A leucine sits in the middle of the site, on a helix whose exposed face is mostly nonpolar, with charged side chains along its edge. The target is an HNH endonuclease from Devosia, and the binder is a helical minibinder of 77 residues. Every structure and outcome here is a model's prediction, and none comes from an experiment.

Target sequence: MASANGDGFGDNPQGGFATGASLDVYEAIYRLVMTAYGYRCALTGEQFAPDTGLVHPHLEVVAIRPREAGGPLAIDNYLALEEHAARAFRFGHFVVEDDYRVVIRNPGAFHAGLRPHADGRLLVPAEQLFRPNPAYLAFHRAMPPGT

Starting binder, which is the initial lead: RRRGRIKRRIIRIFIKKIRRRFSKNRKGRRILAEFIAALEIIADDDDEEVIRFFRQISRYLIKLLDLFEDEDEEEEE

Co-folded model of the target and the binder:
């Protein structure tokens, strides 16, 4: 199984799986989300090549509204983010508006090499089904920041 | 139970159609292989949330098949 559990997530796929769903469903979500995002970090645009493995160690699938906060198992509740962007997102150091504009709240908390895309917007999939849902983005913006 | 069996049957049919398209269309083959692997996992999990997740993406699967149909018609030209 891929090493995505806990590594850079803040939580594992359990955040998206309420009760009887198997841990293997995380692999399915990872594959679908990464396919939709082209294996590219949505914040930075960095391209990761798909491997024969299931998970790149530095590219994470991140729930926008975490399971423990009521986030559903829904394809539009997930982002593809490289590890430093994933951490920054989970701690609320940047948030995303309904039109996908990125708002940086704590630039001093960013890892030194983290470079948001010059457009100032999240790089979202062309297919609307996979695009982040504004309701989950609004929830994330309202979450208390981490440290 | 019954919905899980229907889901698995639909998924198997869809995977068969995708694999048939793979043999004739090389574009996006890696992306579709990842999609097939994800569908196989979803087929094996009958939890209600997973069934609902499958229903959410089923419209995209149909759209994906239509794209392959269009490319096949272009090649027959």
């Amino acid at each position: 199984m891929a090493s995505a559990n806990g590594d850079g997530f803040g939580d594992n796929p359990q955040g998206g799986f309420a009760t009887g769903a198997s841990l293997d469903v995380y692999e399915a979500i990872y594959r679908l989300v990464m396919t939709a995002y082209g294996y590219r970090c949505a914040l930075t645009g960095e391209q990761f090549a798909p491997d024969t493995g299931l998970v790149h160690p530095h590219l994470e699938v991140v729930a926008i509204r975490p399971r423990e906060a009521g986030g559903p198992l829904a394809i539009d509740n997930y982002l593809a983010l490289e590890e430093h962007a994933a951490r920054a997102f989970r701690f609320g150091h940047f948030v995303v508006e309904d039109d996908y504009r990125v708002v940086i709240r704590n630039p001093g908390a960013f890892h030194a090499g983290l470079r948001p895309h010059a457009d100032g917007r999240l790089l979202v999939p062309a297919e609307q089904l996979f695009r982040p849902n504004p309701a989950y983005l609004a929830f994330h913006r309202a979450m208390p920041p981490g440290t | 139970r019954r919905r899980g069996r229907i889901k698995r049957r639909i998924i198997r049919i869809f995977i068969k159609k995708i694999r048939r398209r793979f043999s004739k269309n090389r574009k996006g083959r890696r992306i579709l292989a990842e999609f097939i692997a994800a569908l196989e996992i979803i087929a094996d999990d009958d939890d209600e949330e997973v069934i609902r997740f499958f229903r959410q993406i089923s419209r995209y699967l149909i759209k994906l098949l239509d794209l392959f149909e269009d490319e096949d018609e272009e090649e027959e030209e």

Trial 1 is I41→V, in binder helix 2, where isoleucine rests against target D24, E27 and A28. After this replacement, the predicted affinity is lower. The variant has no reliable pose, so its contacts cannot be read. Valine is a carbon shorter and may not reach the target helix as well.

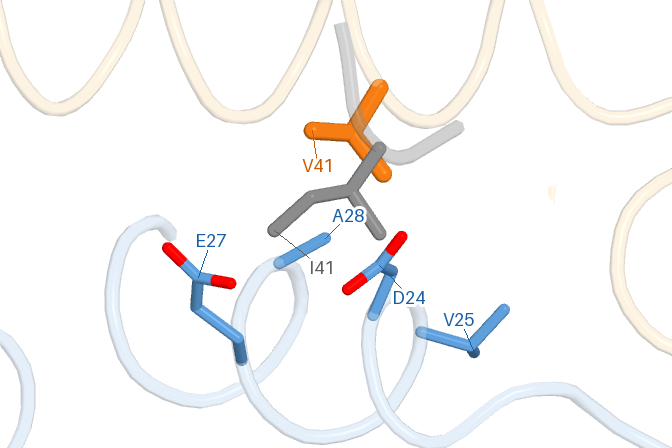
I41→V beside target D24, V25, E27 and A28, with the old side chain in gray, the new one in orange and target residues in blue. In every panel, a dashed line is a polar contact in that particular model; the text goes by what most predictions agree on, which may be fewer bonds.

Trial 2 is E49→G, in binder helix 3. The glutamate forms a salt bridge with target R67 and lies against target L73. The replacement impairs predicted binding, and the binder's placement becomes uncertain. Glycine removes both charge and packing surface and tends to loosen helices, any of which could contribute.

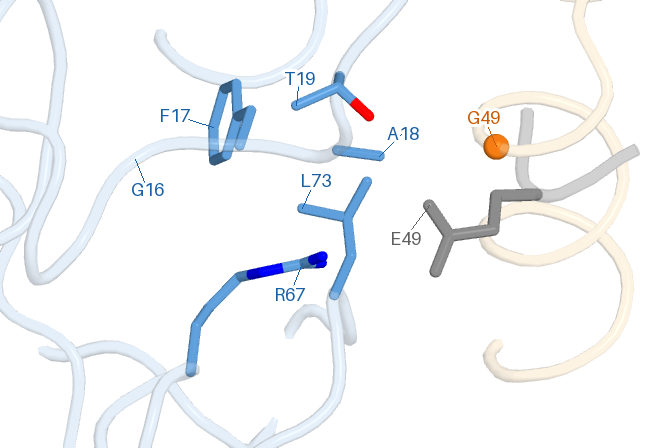
E49→G with target R67, L73 and the stretch from G16 to T19.

Trial 3 is E34→Q + A37→I, in binder helix 2. Both old residues meet target R31, the glutamate by a salt bridge and the alanine by packing. With the pair in place, modelled binding is stronger than for the current lead, and both are carried forward. Q34 hydrogen-bonds to target R31 while I37 lies against it, and binder R30 gains a hydrogen bond to the backbone of target P50. Isoleucine may cover the arginine's aliphatic stem better, but neither replacement can be credited alone.

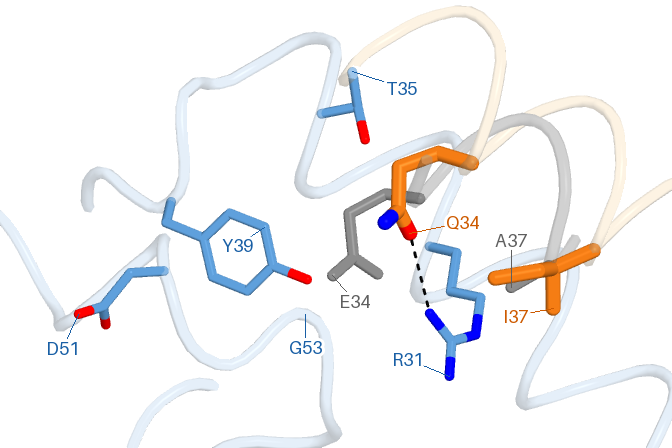
E34→Q + A37→I with target R31, T35 and Y39.

Trial 4 is I41→L, again at the isoleucine touching target D24, E27 and A28. After this replacement, the predicted affinity is far higher, and L41 joins the current lead. Leucine keeps the same partners. Elsewhere, binder V-shaped packing is not required to describe the change: binder I42, K63 and L64 gain contact with target V25, L129 and F130 respectively, while the hydrogen bond to target P50 disappears. Leucine branches farther from the backbone than isoleucine or valine and suits a helix better, which may let the whole face settle more closely.

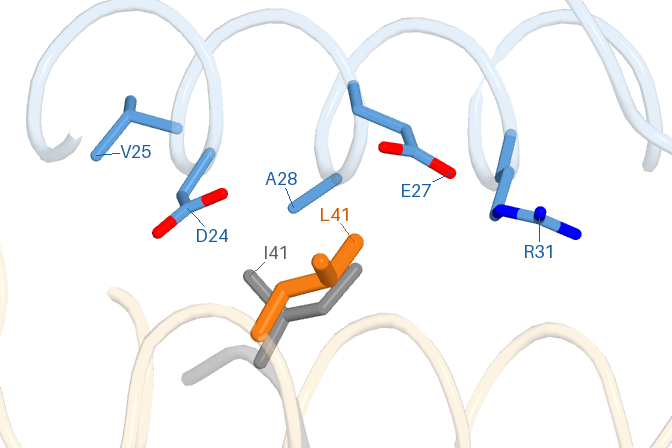
I41→L with target D24, V25, E27, A28 and R31.

Trial 5 is I42→H + E49→L. Binder I42, in helix 2, touches target V25, and E49 pairs with target R67 beside L73. Together the replacements severely impair predicted binding, leaving no dependable pose. Histidine may be too bulky or polar beside the valine, and leucine cannot form the salt bridge. Their shares of the loss are unresolved.

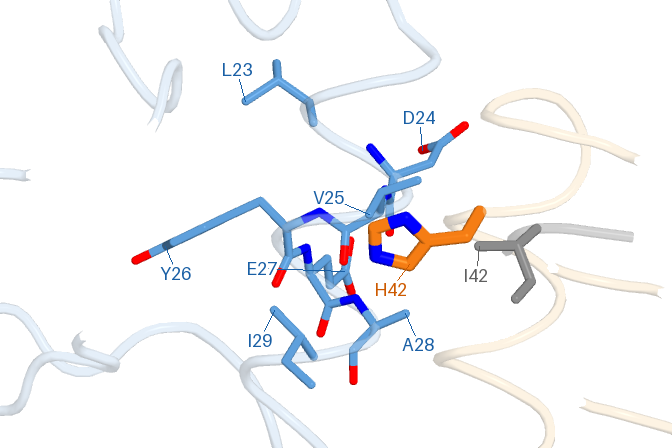
I42→H, with the variant laid onto the earlier design's pose, beside target residues L23 to I29.

Trial 6 is F35→L, in binder helix 2, where the ring contacts target L32 and F130. With leucine in place, computed binding is far weaker than for the current lead. L35 retains target L32 but loses F130, and binder F53 also leaves target L32. The ring probably spans the gap between these target helices in a way that leucine cannot.

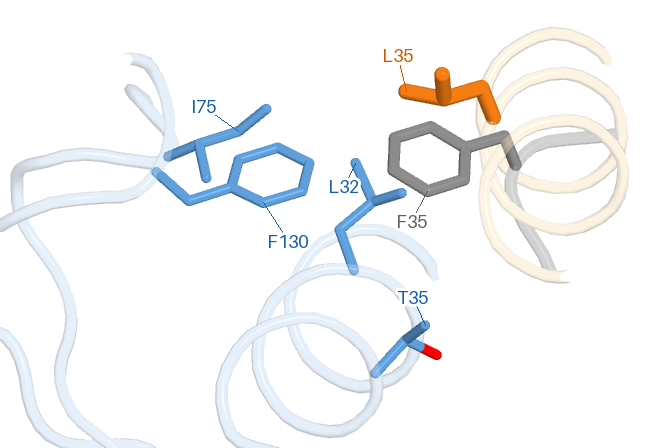
F35→L with target L32, T35, I75 and F130.

Trial 7 is I42→V, at the binder residue resting on target V25. After this replacement, the expected affinity is higher, and V42 is kept. Valine touches the same partner, so the contacts do not explain the gain. A compact nonpolar side chain may simply fit this spot more easily.

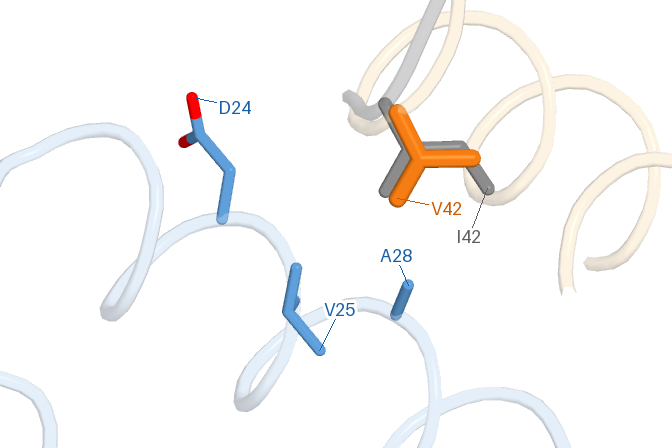
I42→V with target D24, V25 and A28.

Trial 8 is K24→P + I31→L. K24 lies in a binder loop with no lasting target contact, and I31, in helix 2, only grazes target T35. Introduced together, they impair predicted binding. P24 remains out of contact and L31 settles against target T35. Binder Y60, however, loses its contact with target L32 and its hydrogen bond to the backbone of target I75. The local gain may come at a cost across the interface.

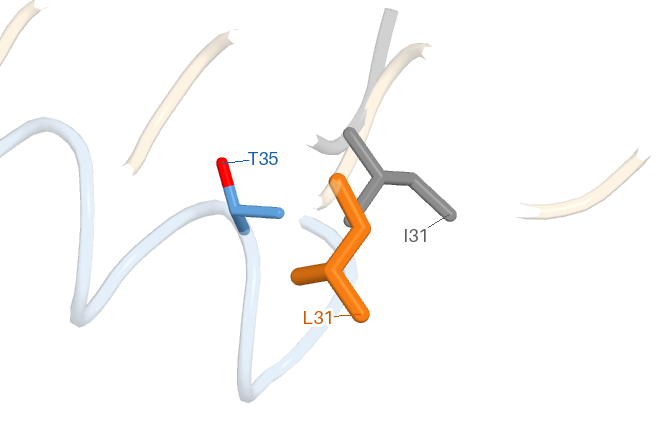
I31→L beside target T35.

Trial 9 is I31→L alone, replacing the isoleucine that brushes target T35. With it in place, modelled binding is far weaker than for the current lead. L31 reaches target T35 and F130, the pose shifts, and binder F35 loses target I75 and F130. Leucine may compete with that ring for space. It is unfavorable even without the proline of trial 8.

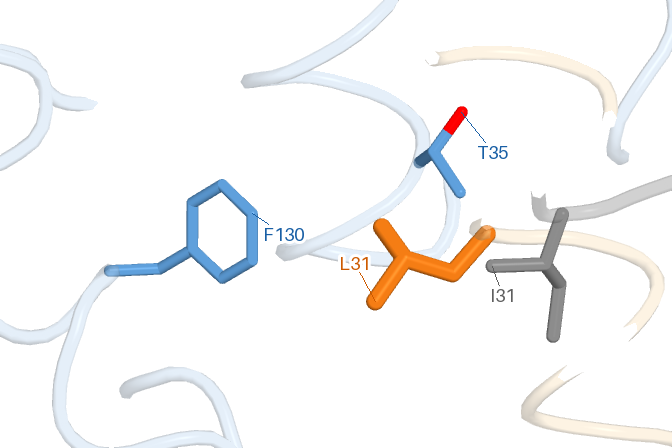
I31→L with target T35 and F130.

Trial 10 is L41→K, at the leucine lying across target D24, E27 and A28. After this replacement, the predicted affinity is far lower. Lysine still touches both acids and forms a salt bridge with target E27, but loses target A28. Despite its acidic neighbors, the position seems to need nonpolar bulk against the alanine more than an exposed ion pair.

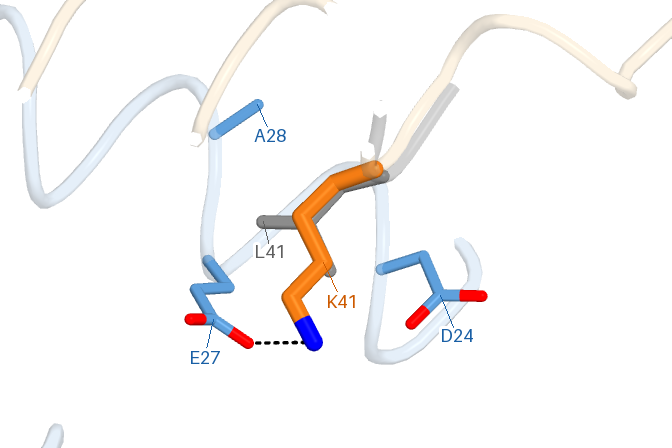
L41→K with target D24, E27 and A28.

Trial 11 is F53→L, in binder helix 3. The ring sits among target V25, A28, I29, L32 and L73. The replacement impairs computed binding. Of those partners, leucine keeps only I29, which suggests it is too small to cover this broad hydrophobic patch.

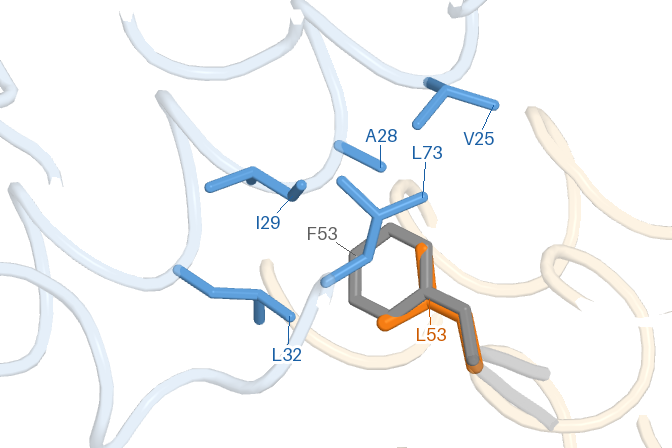
F53→L with target V25, A28, I29, L32 and L73.

Trial 12 is A38→F + Y60→I. A38, in binder helix 2, faces target A28 and L32. Y60, in helix 3, contacts target L32, I75, L129 and F130 and hydrogen-bonds to the I75 backbone. With both replacements in place, predicted binding is far weaker than for the current lead. No trustworthy pose emerges. Phenylalanine may crowd a space sized for alanine, while isoleucine lacks tyrosine's ring and hydroxyl. Either or both could be responsible.

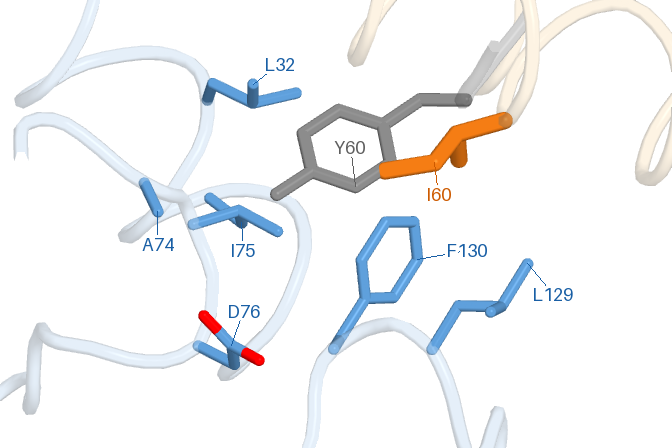
Y60→I with target L32, A74, I75, D76, L129 and F130.

Trial 13 is G28→R + L64→V. G28, in binder helix 2, has no regular target partner, and L64, in helix 3, touches target F130. After these replacements, the modelled affinity is lower. Neither new residue holds a contact, and binder Y60 loosens as in trial 8. Valine is probably too short to reach the target ring, although an effect of the arginine cannot be excluded.

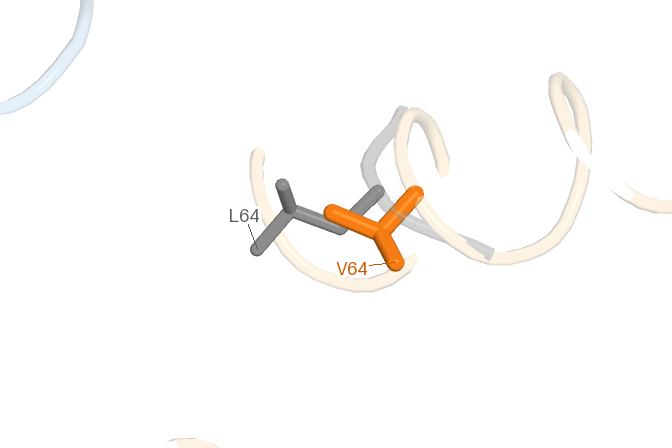
L64→V, with the old binder laid onto the new pose and no target residue near enough to draw.

Trial 14 is L67→K, in binder helix 3, where leucine lightly touches target E127. This replacement impairs predicted binding. Lysine makes a salt bridge with that glutamate, while binder Y60 again loses target L32 and its hydrogen bond. An ion pair at the wet edge of the interface may be worth too little to compensate.

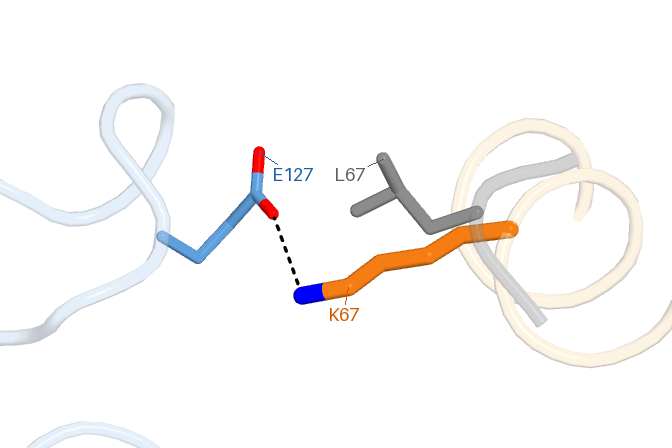
L67→K beside target E127.

Trial 15 is N25→K, at a binder loop residue with no persistent target contact. With lysine in place, computed binding is weaker than for the current lead. K25 finds no partner either, so local contacts offer no explanation. The same binder Y60 contacts disappear. Since they do so after such varied replacements, they may be a delicate feature of the current lead's pose rather than the specific cause of each decline.

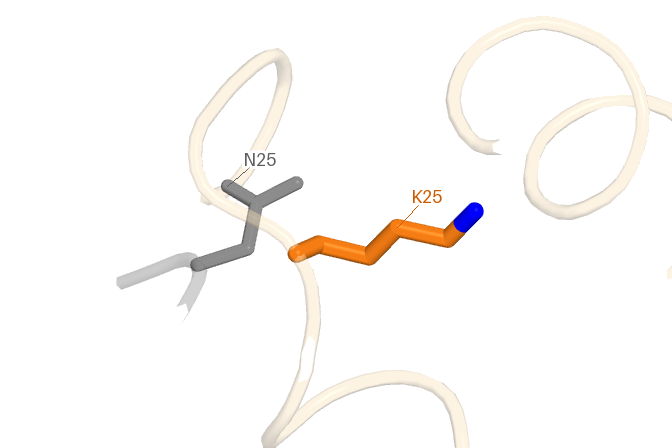
N25→K, with the old binder laid onto the new pose and no target residue close enough to show.

Trial 16 is F35→P. In the current lead, the ring contacts target L32, T35, I75 and F130. After this replacement, the predicted affinity is lower. Proline only skims target L32, and binder Y60 loses its hold on target I75. Loss of the ring is the likely cause, as in trial 6, and proline may also strain the helix. The contacts do not explain why the drop is milder than with leucine, which is compared with an earlier lead.

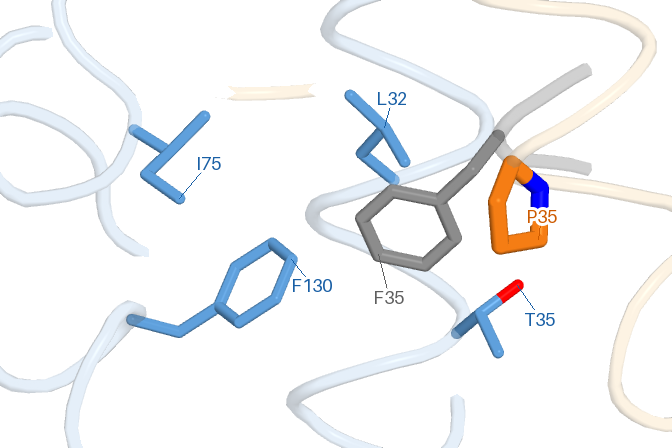
F35→P with target L32, T35, I75 and F130.

The best design overall is that of trial 7, carrying E34→Q + A37→I + I41→L + I42→V. It is predicted to bind far better than the starting binder, with a confidently modelled interface.

Final binder: RRRGRIKRRIIRIFIKKIRRRFSKNRKGRRILAQFIIALELVADDDDEEVIRFFRQISRYLIKLLDLFEDEDEEEEE

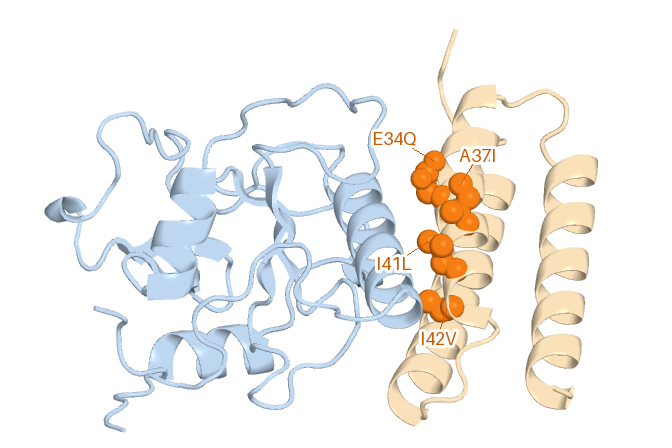
The whole final complex, with the target in pale blue, the binder in pale orange and the side chains that differ from the start as orange spheres.

The predictions favor a binder that lays two helices over the nonpolar surface around target V25, A28, L32, I75 and F130. Aromatic rings carry the center: binder F35 links target L32 to F130, and binder F53 covers the patch from target V25 to L73. Binder Y60 adds packing and a backbone hydrogen bond, and the small binder A38 sits close to the target helix, though these two are tested only together. Binder position 41 favors leucine over isoleucine, valine or lysine, position 42 favors valine, and leucine at 64 reaches target F130. At the rim, the favored design keeps binder E49 opposite target R67 and sets the Q34 and I37 pair against target R31.

The predictions argue against shrinking the aromatic side chains, removing the acid at binder position 49, or placing leucine at binder position 31. They also disfavor trading leucine for lysine at binder position 41 or 67, even though each creates a salt bridge.